# Changes to a nanobody against a cyanobacterial BON domain-containing protein

The target is a BON domain-containing protein from Cyanobacteriota.

Target sequence: MGWLKRLFGLEKPQNQQATVQAPDQPQQSYTVPAAPQTPDIPPERLGLSGEYDQSGLAKRVALAFDEDAEVADLDRVWVAQTGGTVVLKGDVPSQDKLNKLVSIAKGTYGATGVETDQVNVG

Starting nanobody, numbered sequentially rather than by an antibody scheme: QWQLVESGGGLVQAGGSLRLSCTASGFSIGDYFMGWYRQTAGNEREWVAFINDLGYTSYADSVKGRFTISRDNAKNTVYLQMNSLKPEDTAVYYCAAEDYYDVGGAHWGQGTPVTVSS

Structure prediction before any mutation:
Amino acid sequence: MGWLKRLFGLEKPQNQQATVQAPDQPQQSYTVPAAPQTPDIPPERLGLSGEYDQSGLAKRVALAFDEDAEVADLDRVWVAQTGGTVVLKGDVPSQDKLNKLVSIAKGTYGATGVETDQVNVG
Amino acid sequence: QWQLVESGGGLVQAGGSLRLSCTASGFSIGDYFMGWYRQTAGNEREWVAFINDLGYTSYADSVKGRFTISRDNAKNTVYLQMNSLKPEDTAVYYCAAEDYYDVGGAHWGQGTPVTVSS
Repeated sequence: MGWLKRLFGLEKPQNQQATVQAPDQPQQSYTVPAAPQTPDIPPERLGLSGEYDQSGLAKRVALAFDEDAEVADLDRVWVAQTGGTVVLKGDVPSQDKLNKLVSIAKGTYGATGVETDQVNVG
Repeated sequence: QWQLVESGGGLVQAGGSLRLSCTASGFSIGDYFMGWYRQTAGNEREWVAFINDLGYTSYADSVKGRFTISRDNAKNTVYLQMNSLKPEDTAVYYCAAEDYYDVGGAHWGQGTPVTVSS
């Protein structure tokens, strides 16, 4: 069972890697030619489909974990956030696995830090 | 109004047991991470045990094997069963409810003191 399903009850988005934010029509939308290229969504609140989501960063990190073969099967650790800080909690089997989780989380859009104080290794 | 109320603390001899309870009112714990923390004088609160909304648990090394966290969402209550207590476990124990999106902006209880005499 993957991270998104286990933590948020969500199925992995079917089209997030295939079509979702790759509109075949460039976002030429009917809006004013925007000085801003992004909506006014803080990076850590950007959801899996580009919408506002209070847990957007945590969900996108969870998705990234699901897509990594080394950590996708970990089920005694979970991911949350405070602002742009990704917070990991629980148990991981090794420091190598924790390091991988931290590396993935740091690389996720909107992440400004990762806290592991509440993670046991071993 | 949102409240967490801890109970069950007290004085106990080393080797004994206590069960702490933390009951929420004004909100449902079903969607929250729940945790127990403790604080001794002059120190920061330290994490003791944590249970997420799906029932997965984790414990600080200092209490692993002796303490058990559990939750009863129907009673809106989280528990900490503390066995084989040591004088080092003497602290004020706090319950917290934390969100997936705002860890650190959680609801906190007022604390229940636990004293373990040798």

All the structures and binding outcomes here are computed, and none has been measured.

## E98H

With E98H, the binder is predicted to hold the target less tightly than the starting sequence does. Glu98, in CDR3, forms a salt bridge with the target's Lys89, and the mutant has no reliable modelled pose. A mostly neutral histidine is probably a poor substitute for a carboxylate beside that lysine. The starting nanobody remains the parent sequence.

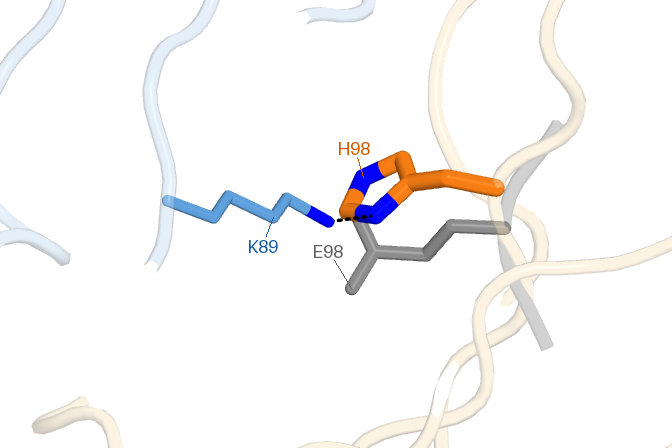
E98H beside target Lys89, with the old side chain in gray, the new one in orange and the target in blue. These views use one predicted model apiece and draw its polar contacts as dashes; some don't hold up in repeat predictions, and the text doesn't count them.

## E98V and V103Y

Judged against the parent sequence, E98V with V103Y confers greatly diminished predicted binding. Valine cannot keep the salt bridge to target Lys89, and tyrosine adds bulk where the CDR3 backbone hydrogen-bonds to the backbone of target Gln81. Either could be responsible, and the mutant cannot be placed with confidence. Neither change is kept.

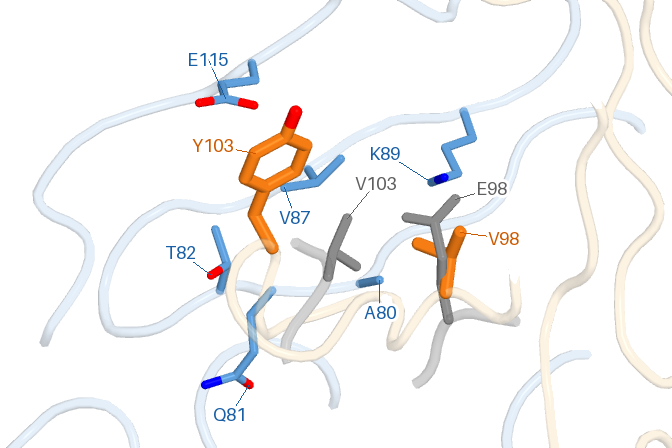
E98V and V103Y laid onto the parent's pose, near target Gln81, Thr82, Val87 and Lys89.

## G104D

G104D appears beneficial to binding in the model. Gly104 in CDR3 has no steady contact, whereas aspartate forms a salt bridge with target Arg45, rests against and hydrogen-bonds to Thr82, and bonds to the backbone of Gly83. The carboxylate seems well matched to this basic, polar spot at the end of a strand.

Nearby, binder Tyr101 gains a hydrogen bond to the backbone of target Leu7, while binder Asp102 and Val103 settle against target Gln54 and Thr82, respectively. Binder Asn52 eases away from target Trp78. This mutant becomes the parent sequence.

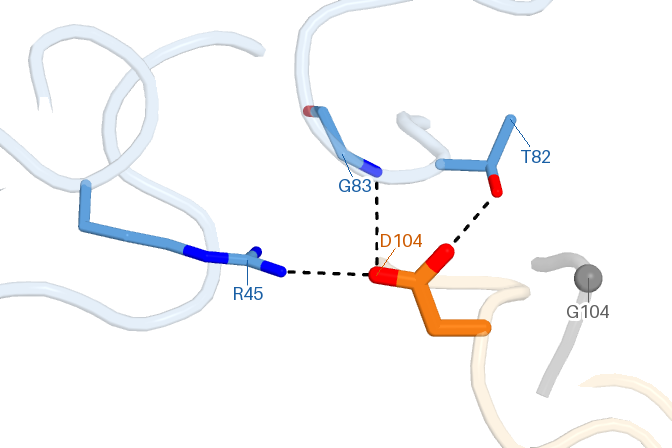
G104D with target Arg45, Thr82 and Gly83, the old binder laid onto the new pose.

## F33Y and D102H

Against the parent sequence, the F33Y and D102H mutant loses heavily on predicted affinity. In the parent, Phe33 of CDR1 lies against target Trp78 and Lys89. Asp102 of CDR3 pairs with target Arg45, hydrogen-bonds to Gln54 and touches Gln81. The added hydroxyl or the larger imidazole might crowd these sites, but there is no trustworthy pose to show it. Both changes are dropped.

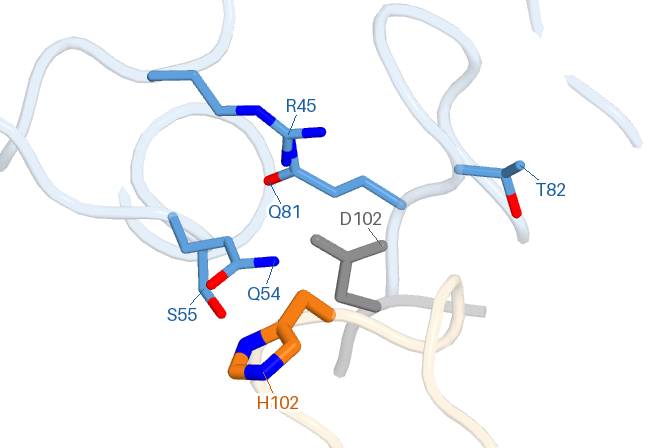
D102H among target Arg45, Gln54, Ser55, Gln81 and Thr82.

## E98Y and D104L

E98Y with D104L, compared with the parent sequence, is predicted to reduce affinity sharply. These changes remove the CDR3 carboxylates that pair with target Lys89 and Arg45, and a leucine side chain cannot hydrogen-bond to target Thr82 or Gly83. The mutant's placement is uncertain, so lost charge pairing is only a likely explanation. The parent stands.

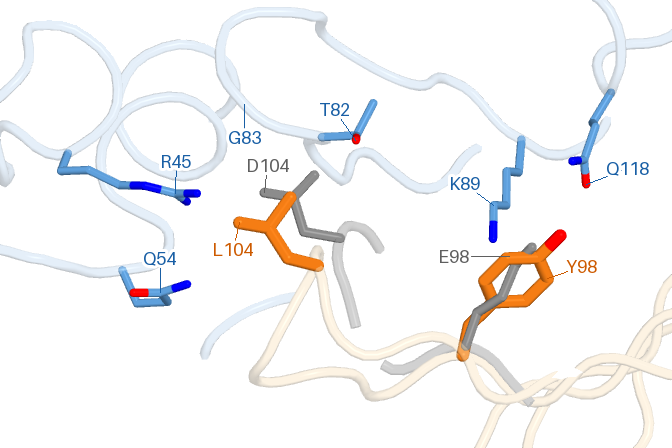
E98Y and D104L laid onto the parent's pose, near target Arg45, Thr82, Gly83 and Lys89.

## F33E and D104Y

With F33E and D104Y, the binder is expected to bind far less tightly, and no convincing pose emerges. Glutamate puts a charge where a phenyl ring covers target Trp78 and Lys89, while tyrosine removes the charge facing target Arg45. Any attraction between the new glutamate and the lysine is apparently not enough to compensate. Neither change goes forward.

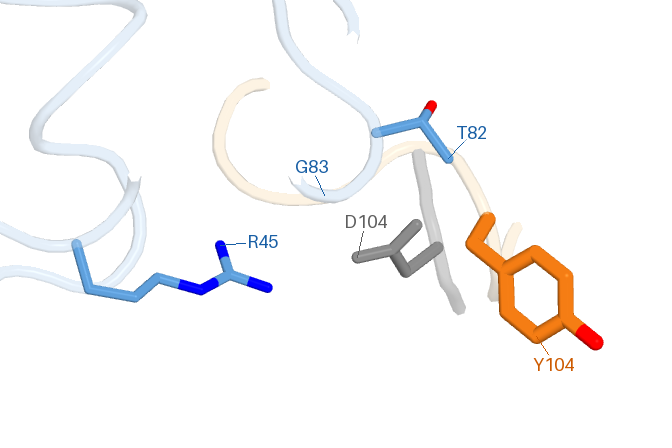
D104Y beside target Arg45, Thr82 and Gly83.

## G30S and G105N

Judged against the parent sequence, G30S with G105N confers improved predicted binding. Neither position 30 in CDR1 nor position 105 in CDR3 touches the target steadily, before or after, so the contacts do not explain the gain. Replacing glycines may restrain the loops, though that is conjecture. Both changes join G104D in the parent sequence.

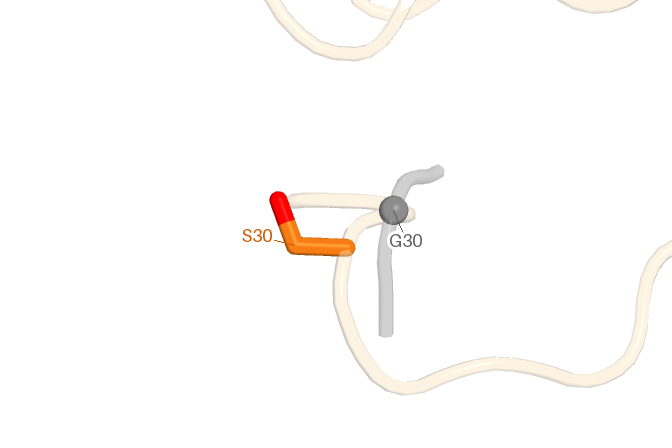
G30S, with no target residue close enough to be drawn.

## Y56R

Y56R appears strongly detrimental to modelled binding. Tyr56 in CDR2 lies against target Arg76 and Trp78 and hydrogen-bonds to Asp91. Arginine trades these contacts for a salt bridge with target Asp75, which also leaves it near the like charge of Arg76.

The pose shifts, and although CDR3 picks up contacts, binder Trp47 and Ser58 lose their hydrogen bonds to target Gln118 and Asn120. A neutral aromatic probably suits this patch of mixed charge better, and Tyr56 stays.

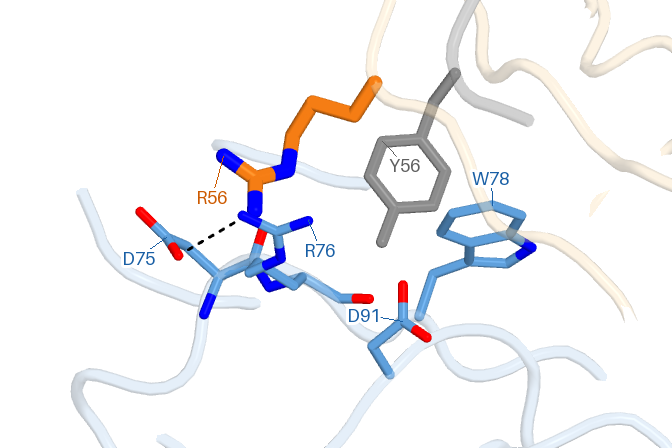
Y56R among target Asp75, Arg76, Trp78 and Asp91.

## F50Y and V103S

Against the parent sequence, the F50Y and V103S mutant loses by a wide margin on computed affinity. Phe50 in CDR2 sits against target Lys89 and Gly90, whereas tyrosine meets Trp78 in a shifted pose. Binder Ser103 keeps the backbone bond to target Gln81, hydrogen-bonds to Thr82 and Lys89, and leans on Val87 instead of Thr82.

Other contacts form too, but binder Phe33 leaves target Lys89, and framework residues Tyr37 and Trp47 lose their hydrogen bonds to target Gln118. The new arrangement seems a poor exchange, whichever change drives it, and the parent is retained.

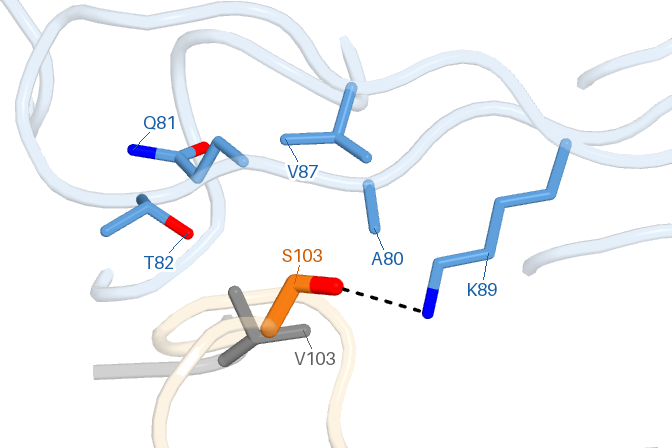
V103S with target Ala80, Gln81, Thr82, Val87 and Lys89.

## F33V and E98T

F33V with E98T, compared with the parent sequence, is predicted to reduce affinity greatly. Both parent residues engage target Lys89, Phe33 by packing and Glu98 by charge, and the ring also reaches target Trp78. The shorter, uncharged replacements probably supply neither kind of contact well, though the pose is too uncertain to confirm it. Both are discarded.

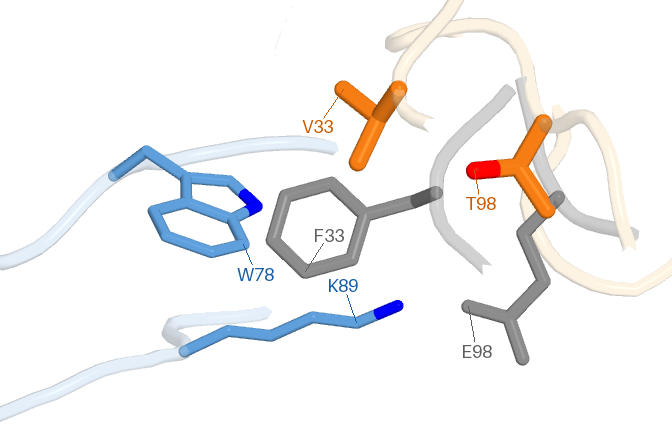
F33V and E98T beside target Trp78 and Lys89.

## V103D

With V103D, the binder is predicted to bind much less tightly. The backbone bond to target Gln81 survives and the aspartate gains a salt bridge to target Lys89, but valine's packing against Thr82 disappears. Binder Asp104 also loses its hydrogen bond to that threonine, as does binder Trp47 to target Gln118.

The lysine already has a partner in binder Glu98, so another carboxylate may not repay the cost of shedding its water. Val103 stays.

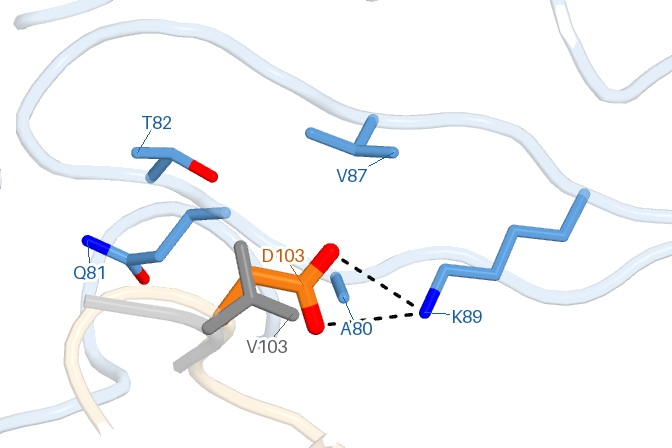
V103D with target Ala80, Gln81, Thr82, Val87 and Lys89.

## D104G and N105Y

Judged against the parent sequence, D104G with N105Y confers diminished predicted binding. Glycine offers only a backbone hydrogen bond to target Thr82 and gives up Arg45 and Gly83. Binder Asp102 and Val103 also slip from target Gln54 and Thr82, while Tyr105 finds no steady partner. This largely mirrors G104D, which suggests that the missing aspartate matters, although the tyrosine's effect is not separated. The parent is unchanged.

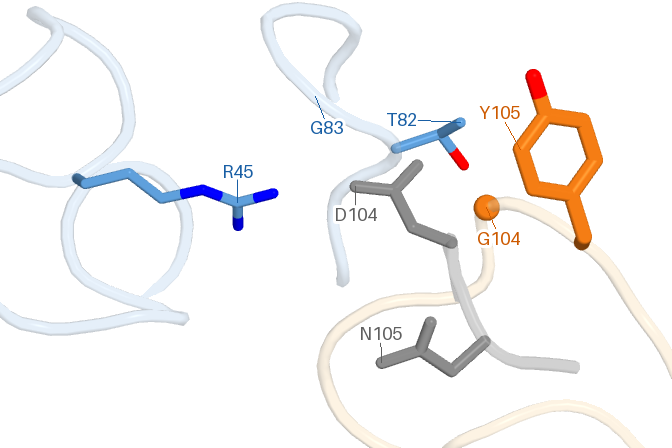
D104G and N105Y near target Arg45, Thr82 and Gly83.

## V103Q and D104W

V103Q with D104W appears severely detrimental to computed binding. In the parent, these compact CDR3 residues run along target Gln81, Thr82 and Gly83. Both replacements are larger, and tryptophan cannot form the salt bridge to target Arg45. Crowding and lost charge are plausible causes, but the mutant has no dependable pose to inspect. Neither change is kept.

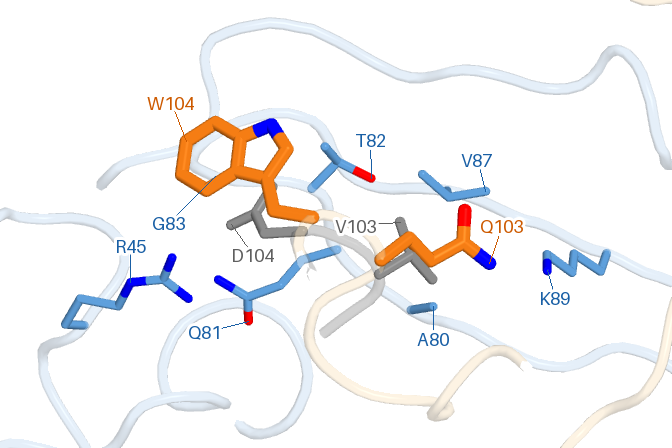
V103Q and D104W near target Arg45, Gln81, Thr82, Gly83 and Lys89.

## Y101F and D102N

Against the parent sequence, the Y101F and D102N mutant wins on predicted affinity. Phe101 in CDR3 keeps tyrosine's packing against target Leu7 and Phe8 and its backbone bond to Gln81, so the hydroxyl looks dispensable. Binder Asn102 stays against target Gln54 and hydrogen-bonds to its backbone, giving up the Arg45 salt bridge and the packing on Gln81.

The contacts alone do not explain the gain. With binder Asp104 still paired to that arginine, a neutral neighbor may be cheaper to bury, or phenylalanine may better suit the nonpolar patch. Both changes enter the parent sequence.

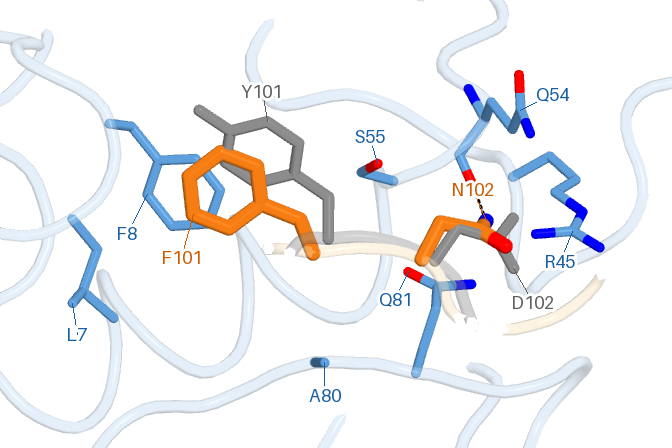
Y101F and D102N among target Leu7, Phe8, Arg45, Gln54 and Gln81.

## N52W

N52W, compared with the parent sequence, is predicted to reduce affinity markedly. Asn52 in CDR2 only grazes target Trp78, and tryptophan packs against it. However, binder Trp47 loses its hydrogen bond to target Gln118, and binder Phe50 loses contact with target Gly90. The large ring may make its own contact at the expense of its neighbors. Asn52 is retained.

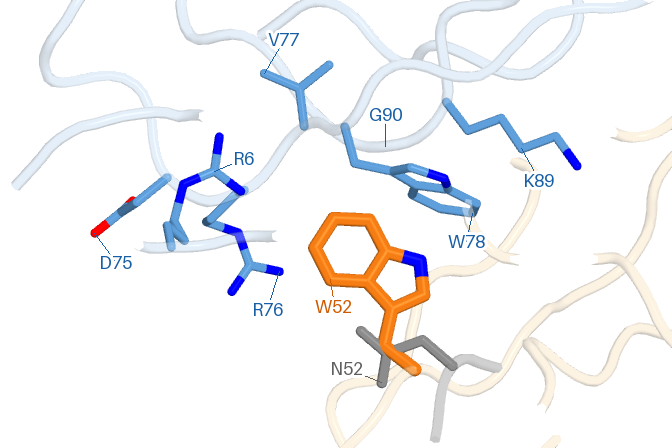
N52W near target Arg76, Trp78, Lys89 and Gly90.

## F33Q and N102S

With F33Q and N102S, the binder is expected to bind far less tightly. Gln33 merely brushes target Trp78 and Lys89, and Ser102 sits loosely by target Gln54 without asparagine's hydrogen bond. Binder Phe101 gains contact with target Ser55, but binder Trp47, Tyr56 and Ser58 lose hydrogen bonds to target Gln118, Asp91 and Asn120, respectively. Poorer filling at either site may loosen the wider interface. The parent stands.

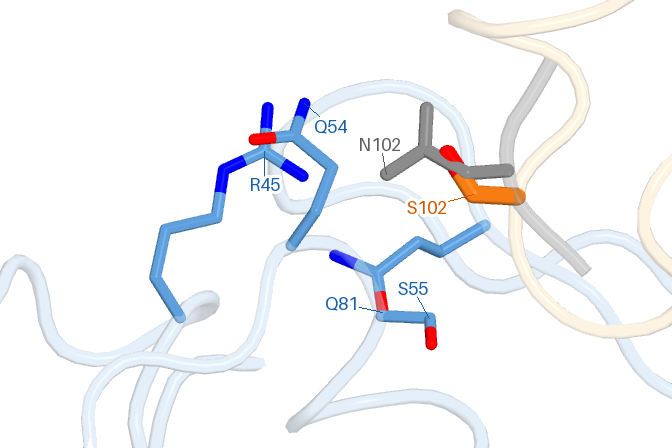
N102S with target Arg45, Gln54, Ser55 and Gln81.

## The final design and what the target favors

The best design carries G30S, Y101F, D102N, G104D and G105N. It is predicted to bind far better than the starting nanobody, with moderate confidence in the modelled interface.

Final sequence: QWQLVESGGGLVQAGGSLRLSCTASGFSISDYFMGWYRQTAGNEREWVAFINDLGYTSYADSVKGRFTISRDNAKNTVYLQMNSLKPEDTAVYYCAAEDYFNVDNAHWGQGTPVTVSS

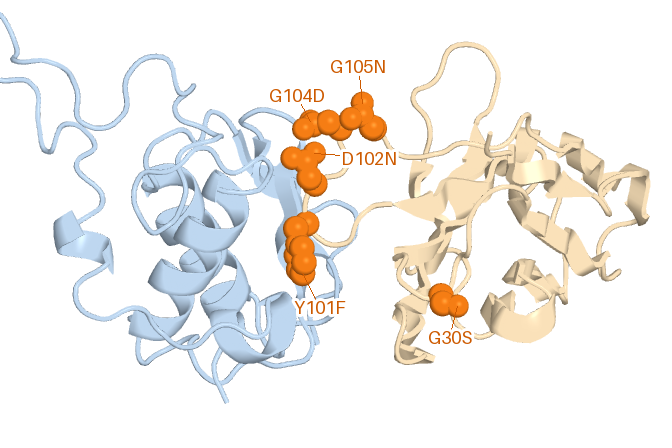
The final complex, with the target in pale blue, the binder in pale orange and the side chains that differ from the start as orange spheres.

The predictions favor a CDR3 whose backbone pairs with target Gln81, flanked by acids: Glu98 for target Lys89 and Asp104 for target Arg45, Thr82 and Gly83. Between them, they favor an aromatic at 101 against target Leu7 and Phe8, asparagine at 102 beside target Gln54 (tested only with Phe101), and a compact, nonpolar valine at 103. Ser30 and Asn105 help as a pair without steady contact.

Elsewhere, the binder's aromatic Phe33, Phe50 and Tyr56 cover the surface around target Trp78 and Lys89, with a small residue at 52. Binder Tyr37 and Trp47 hydrogen-bond to target Gln118, and binder Ser58 to target Asp91 and Asn120.

The predictions disfavor removing either acid, replacing Phe33 or Val103, putting arginine at 56 or adding a large ring at 52, although the evidence for Phe33 comes entirely from paired changes. Y56R, V103D and N52W each make an attractive new contact while existing ones are lost, and each is predicted to bind much more weakly. The favored kind of addition, as with Asp104, reaches a complementary patch while leaving the surrounding interface largely in place.